# Mutating a minibinder against a Thermoprotei GGDEF domain-containing protein

Target, a GGDEF domain-containing protein from Thermoprotei (possibly a single domain of it): MNTKGYGKLVEGTVIVLDLDKFKKVTKERGFNEYKPNIITGTLTHLVENFVRKWNAYVLYGLDYSRGTEEAVIIIPMIKPEEVLGDLEKIRREIEKLGATLSIGVSYGVIVNIKARNRREAYENITVKNALKALREAKRKGGNRIVIK

Starting minibinder: QSSLEKFAESQAKIARDAVYKRTKQASDSPLGRAFYEEFKEKGEKMTLDDIYAFFYEFRREVQ

Structure prediction before any mutation:
């Protein structure tokens, strides 16, 4: 098969991140669920810096009114191994605050860089694969990065 | 314009936007600036293959 017969498509890294058991953490820490707290505010900051560094796109997430609990990030033309170190840093920073973060990563075709809502964000197969990786991370006890 | 042509154009736009951002970010050095200025001039007419080739050269030389 001719590799040029694929037709050129944009590929990239998709990252789905989500705080572990955060409803329980919110209750234990006495956080107001309708305001940012140290954990969700810090995650907002870490995600913003990561997106800026890698010139990525936030397809969904980044909540400034209540702080970030989850996000879907797309990085066109960049492979997962290039960003793993920075993702591990984000995970460790959240761990220092007394919560944990699970991260699912995939690589594949990028069909959009914008979504109007969560449902639209997850209609992409590459995003679905990152979500599957995230689910595996949580099944394995959370606080980890899984790549599929 | 067909659905396939619209999809192909949208793919090129995604790649072009990504390369614009990355070359602009590197444009505080002379070499990064040269790549940024060239892409500003030519990027709108590049095919997706051209954009990838340009990005590969940019990464090799600057990043």

All structures and binding effects described here came from computation rather than measurement.

## Round 1: K21F+Y52D+R59F

K21F+Y52D+R59F was predicted to weaken binding severely. In the starting binder, Y52 on helix 3 lay against target K8 and M77 and hydrogen-bonded to the backbone of target L9 and E11. Binder K21 rested on target N55 and Y57, and binder R59 formed a salt bridge with target E82.

The mutant could not be placed reliably on the target. Aspartate probably lacked the reach and packing surface of tyrosine, and phenylalanine had no charge to sustain a salt bridge. The starting design remained the parent sequence.

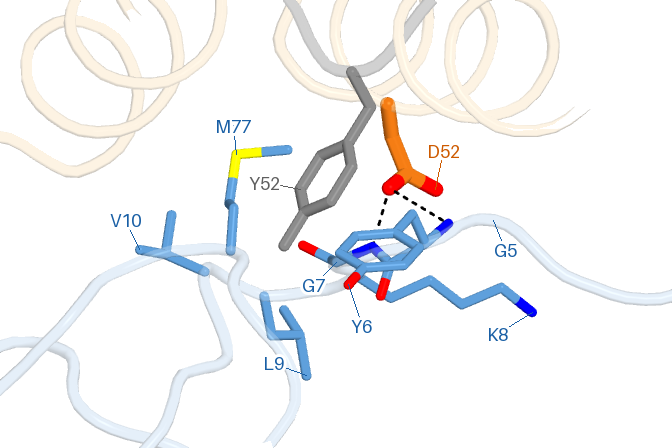
Binder Y52D beside target K8, L9 and M77, with the old side chain in gray, the new one in orange and target residues in blue. In every panel, a dashed line is a polar contact in that particular model; the text follows the consensus of the predictions, so the two can differ.

## Round 2: Q11R+D17P+A18W

Predicted affinity fell sharply with Q11R+D17P+A18W, and the set was dropped. Along binder helix 1, Q11 had hydrogen-bonded to the backbone of target V10 and I110, D17 had bonded to target Y57, and A18 had touched target P76. No dependable complex emerged afterwards. Proline may have distorted the helix, or the larger arginine and tryptophan may have fitted poorly.

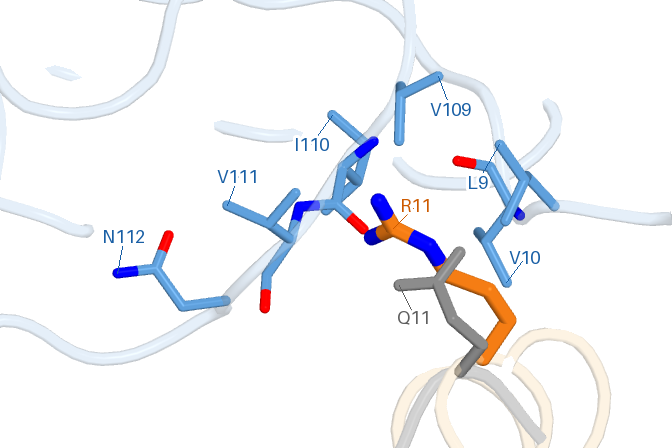
Binder Q11R, overlaid on the parent's pose, near target V10 and I110.

## Round 3: A15G+R22Q+R59I

A15G+R22Q+R59I gave a far poorer predicted binder than the parent sequence, with no credible binding mode. Binder R22 had hydrogen-bonded to the backbone of target W54 and P76 while lying along target N55 and I78. The shorter, neutral glutamine may have been unable to do the same. Isoleucine also removed the charge facing target E82, and glycine could have loosened helix 1.

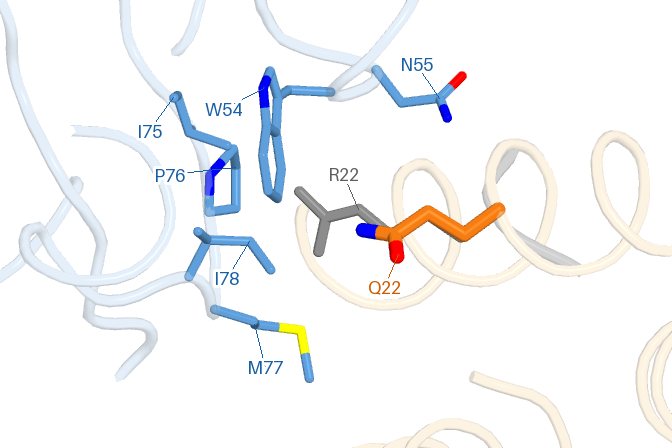
Binder R22Q, superimposed on the parent's pose, with target W54, N55, P76 and I78.

## Round 4: K21W+Y52H+F55V

The K21W+Y52H+F55V mutant was expected to be a weaker binder and was not kept. Binder H52 still met target K8 and M77 and bonded to the L9 backbone, but it only packed against target E11, where tyrosine had made a hydrogen bond. Binder W21 retained target N55 but lost Y57, and binder V55 only grazed target M77, which phenylalanine had packed against. Gains elsewhere, including a salt bridge from binder R22 to target E82, apparently did not compensate.

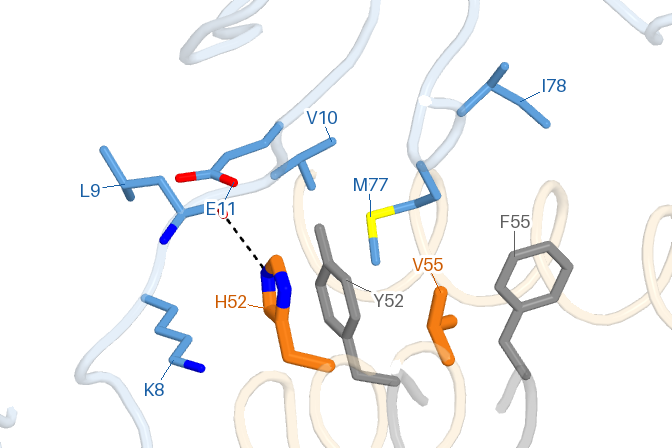
Binder Y52H+F55V with target K8, L9, E11 and M77.

## Round 5: A12L+F55Y+E61K

With A12L+F55Y+E61K, predicted affinity rose, and this became the parent sequence. Binder Y55 sat against target M77 as phenylalanine had, while positions 12 and 61 had no persistent target contact before or after. Packing was actually lost between binder Q11 and target L9, and between binder A18 and target P76. The contacts did not explain the gain.

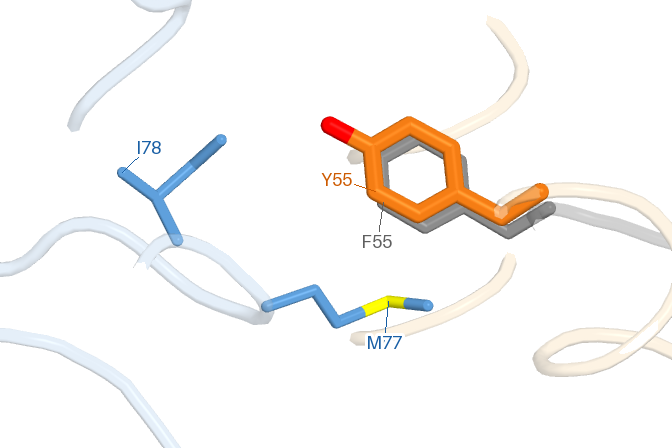
Binder F55Y next to target M77 and I78.

## Round 6: K21Y+R22M+Y56I

K21Y+R22M+Y56I was predicted to weaken binding greatly, so the parent sequence stood. Binder Y21 lay on target N55 as lysine had, and position 56 still had no steady partner. Binder M22, however, only brushed target N55, giving up arginine's packing on target I78 and its bond to the P76 backbone. Methionine's inability to donate a side-chain hydrogen bond was a plausible cause, although contacts with target I113 and Y57 also disappeared.

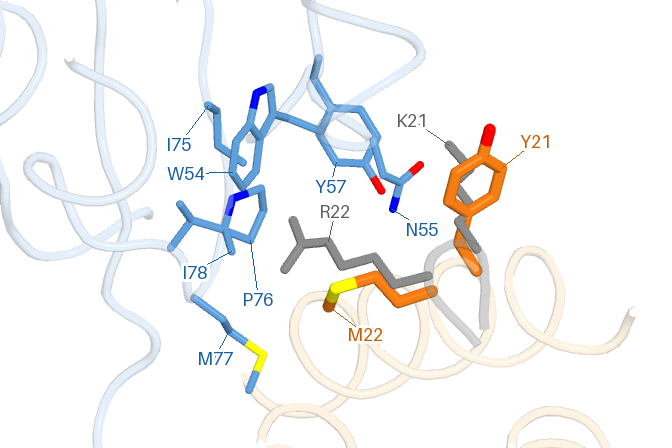
Binder R22M+K21Y near target N55, Y57, P76 and I78.

## Round 7: G43A+D49E+Y56D

G43A+D49E+Y56D produced a better predicted binder and was adopted as the parent sequence. Binder E49 packed against target K8, as aspartate had, and positions 43 and 56 made no lasting target contact in either design. The contacts thus offered no clear reason. Alanine and glutamate generally suit helices better than glycine and aspartate, so a steadier binder fold was one possibility.

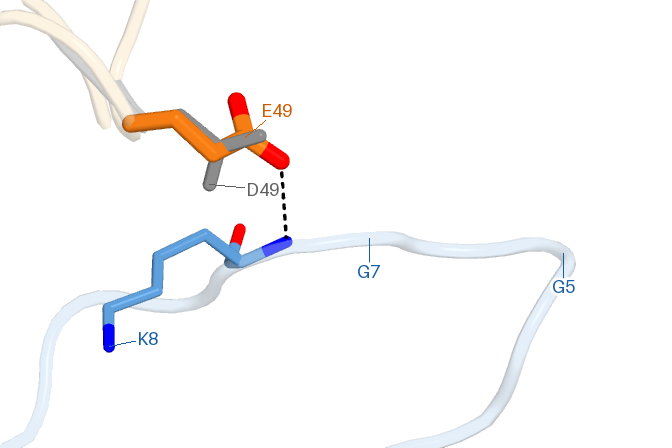
Binder D49E beside target G5, G7 and K8.

## Round 8: F7L+D17E+R22V

After F7L+D17E+R22V, predicted affinity fell steeply, and the mutations were discarded. In the parent sequence, binder F7 covered the hydrophobic target residues L9 and V111, binder D17 bonded to target Y57, and binder R22 reached the backbone of target P76. The mutant's position on the target was uncertain. Valine could not offer arginine's hydrogen bonding, and leucine may have covered the hydrophobic patch less fully.

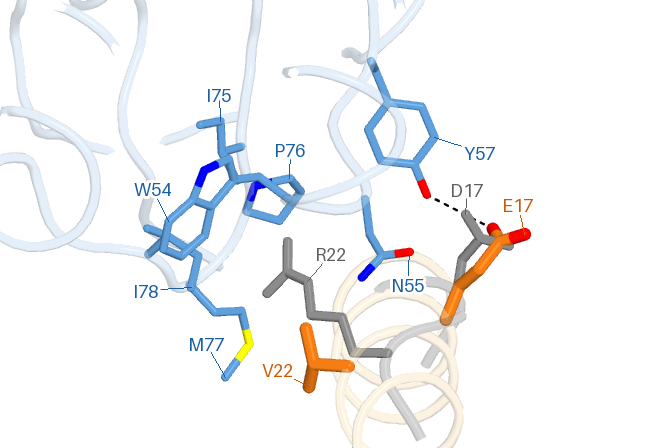
Binder R22V+D17E with target N55, Y57 and P76.

## Round 9: F7S+Q11E+Y52R

The design carrying F7S+Q11E+Y52R was expected to be a much weaker binder than the parent sequence, and it found no convincing placement. Binder F7, Q11 and Y52 had all gripped the target stretch from K8 to E11, through packing or backbone hydrogen bonds. Serine removed nonpolar surface, glutamate lacked glutamine's hydrogen-bond donor, and arginine replaced a rigid ring with a flexible positive charge near target K8. Any of these could have contributed.

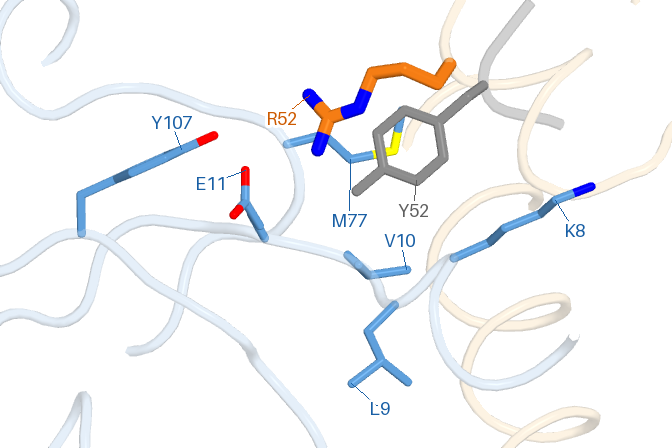
Binder Y52R among target K8, L9, E11 and M77.

## Round 10: L48M+E49H+I51G

L48M+E49H+I51G made a far poorer predicted binder and was set aside. Binder L48 had nestled against target K8, L9 and V10, with binder E49 also on K8, but the new contacts could not be assigned reliably. Binder I51 had only skimmed target M77, so any harm from glycine more likely came through destabilizing helix 3. Losing the negative charge beside the target lysine may also have mattered.

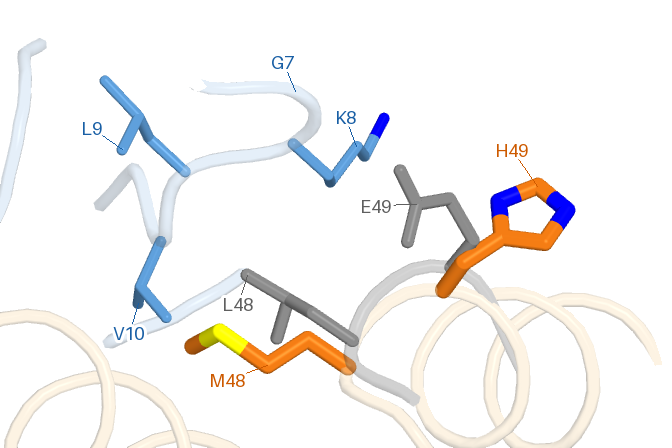
Binder L48M+E49H, laid over the parent's pose, near target K8, L9 and V10.

## Round 11: R22M+E49Y+R59K

A large fall in predicted affinity followed R22M+E49Y+R59K, leaving the parent sequence unchanged. No trustworthy complex was obtained. Lysine preserved the positive charge that had paired with target E82, so suspicion fell more on binder M22, which could not replace arginine's bond to target P76, and binder Y49, which removed the acid beside target K8.

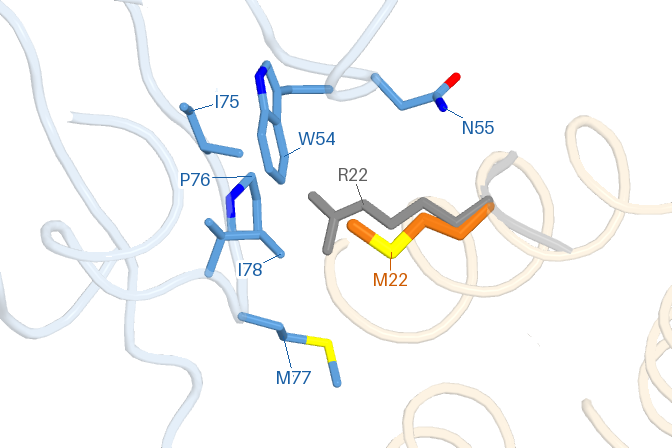
Binder R22M, overlaid on the parent's pose, with target N55, P76 and I78.

## Round 12: R22W+E49S+I51Q

R22W+E49S+I51Q was predicted to weaken binding drastically and was not carried forward. The bound arrangement was again unresolved. Tryptophan's rigid ring was probably a poor substitute for the flexible arginine that had lain against target N55 and I78. Serine also offered less surface to target K8, and glutamine put a polar group at a formerly hydrophobic binder position.

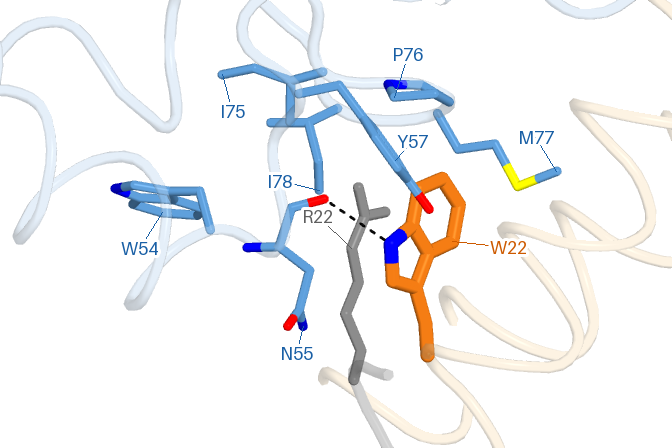
Binder R22W near target W54, N55, P76 and I78.

## Round 13: A18Y+Q25T+Y55R

A18Y+Q25T+Y55R was predicted to strengthen binding and became the parent sequence. Binder A18 had scarcely reached the target, whereas Y18 packed against target N55, I75, P76, M77 and I78 and hydrogen-bonded to the W54 backbone. Binder R55 kept the packing on target M77 and added a bond to its backbone. Binder T25 still bonded to target N55 but lost glutamine's link to the backbone of target R52.

Nearby, binder R22 left target P76 and I78 to bond with the backbone of target K53 and W54, and binder K21 gained a bond to the backbone of target N55. Tyrosine seemed well suited to this patch, with a ring for its nonpolar surface and a hydroxyl for its exposed backbone, but its share of the gain was not isolated.

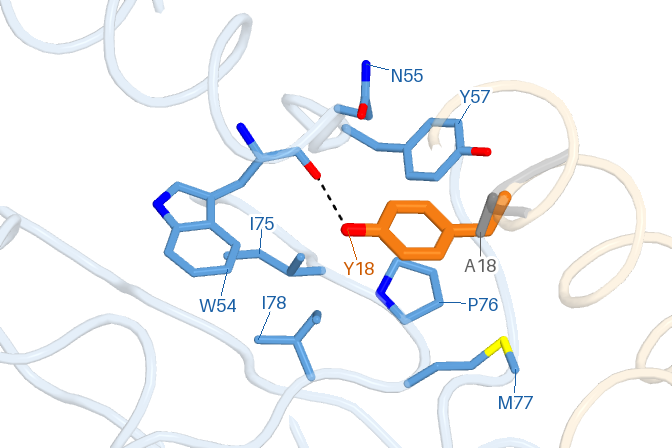
Binder A18Y among target W54, N55, I75, P76, M77 and I78.

## Round 14: A15P+R22F+L48I

A15P+R22F+L48I yielded a much poorer predicted binder than the new parent sequence. Binder I48 kept leucine's partners, and binder P15 touched target V10 as well as M77. Binder F22 still rested on target N55 but lost arginine's hydrogen bonds to target K53, W54 and N55. The bonds from binder K21 to target N55 and from binder Y52 to target L9 also vanished. These losses, perhaps compounded by proline straining helix 1, probably outweighed the added packing.

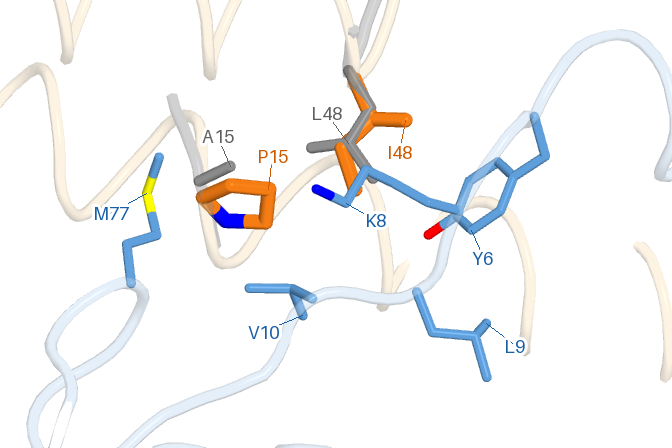
Binder L48I+A15P with target K8, L9, V10 and M77.

## Round 15: Y18T+K21Q+R22N

Predicted affinity fell heavily with Y18T+K21Q+R22N, and the parent sequence was retained. Binder T18 reached only target P76 and M77, without tyrosine's wider packing or its bond to target W54. Binder Q21 merely packed on target N55, and binder N22 bonded to that residue but no longer to the K53 and W54 backbone. The shorter side chains appeared unable to span the gap to the target's main chain.

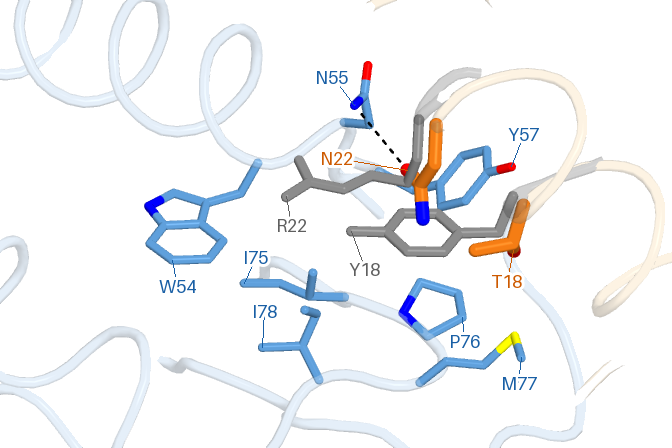
Binder Y18T+R22N near target W54, N55, P76 and M77.

## Round 16: I14E+R22Q+L48K

The I14E+R22Q+L48K mutant was expected to be a far weaker binder and was rejected. Binder I14 had sat against target P76, I110 and I113, and binder L48 against target K8, L9 and V10. The mutant had no well-defined bound position. Placing charges on these largely nonpolar surfaces was probably costly, and glutamine may again have failed to replace the hydrogen bonds of binder R22.

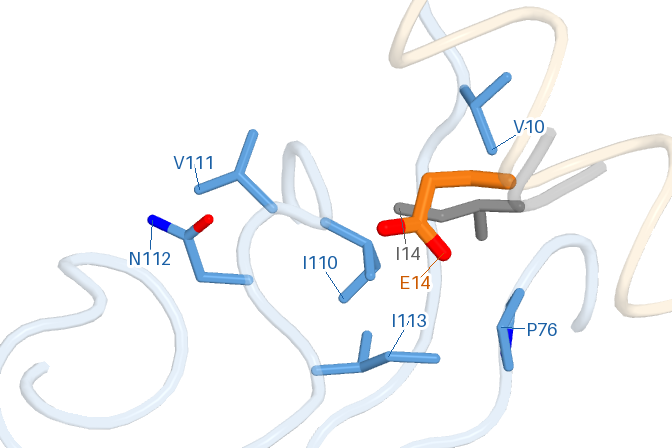
Binder I14E beside target P76, I110 and I113.

## Final design: A12L+A18Y+Q25T+G43A+D49E+F55R+Y56D+E61K

The best design was the round 13 sequence, which built on rounds 5 and 7. It was a far better predicted binder than the start, and its interface was modelled with confidence.

Final sequence: QSSLEKFAESQLKIARDYVYKRTKTASDSPLGRAFYEEFKEKAEKMTLEDIYAFRDEFRRKVQ

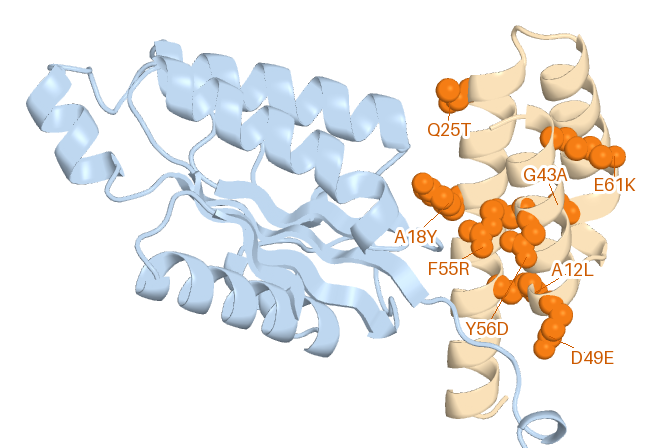
The whole final complex, with the target in pale blue, the binder in pale orange and side chains that differ from the start as orange spheres.

## What this target wanted from a binder

The predictions favored hydrophobic packing combined with hydrogen bonds to the target's exposed backbone. Because mutations always came in groups, preferences at single positions remained inferences.

On binder helix 1, the favored pattern was nonpolar F7 against target L9 and V111, nonpolar I14 against target P76, I110 and I113, and the Q11 amide bonding to the backbone of target V10 and I110. Further along, binder Y18 covered target I75 to I78, while the long side chains of binder K21 and R22 reached the target backbone between K53 and N55. Every set that replaced R22 was predicted to weaken binding greatly.

On binder helix 3, the predictions favored hydrophobic L48 and acidic E49 by target K8, tyrosine at 52 for the backbone of target L9 and E11, and R59 opposite target E82. Binder position 55 accepted phenylalanine, tyrosine or arginine, each large enough to lie against target M77.

The predictions argued against sets that put proline or glycine into the contacting helices, introduced charge at binder positions 11, 14 or 48, or shortened the side chains that reached the target's backbone.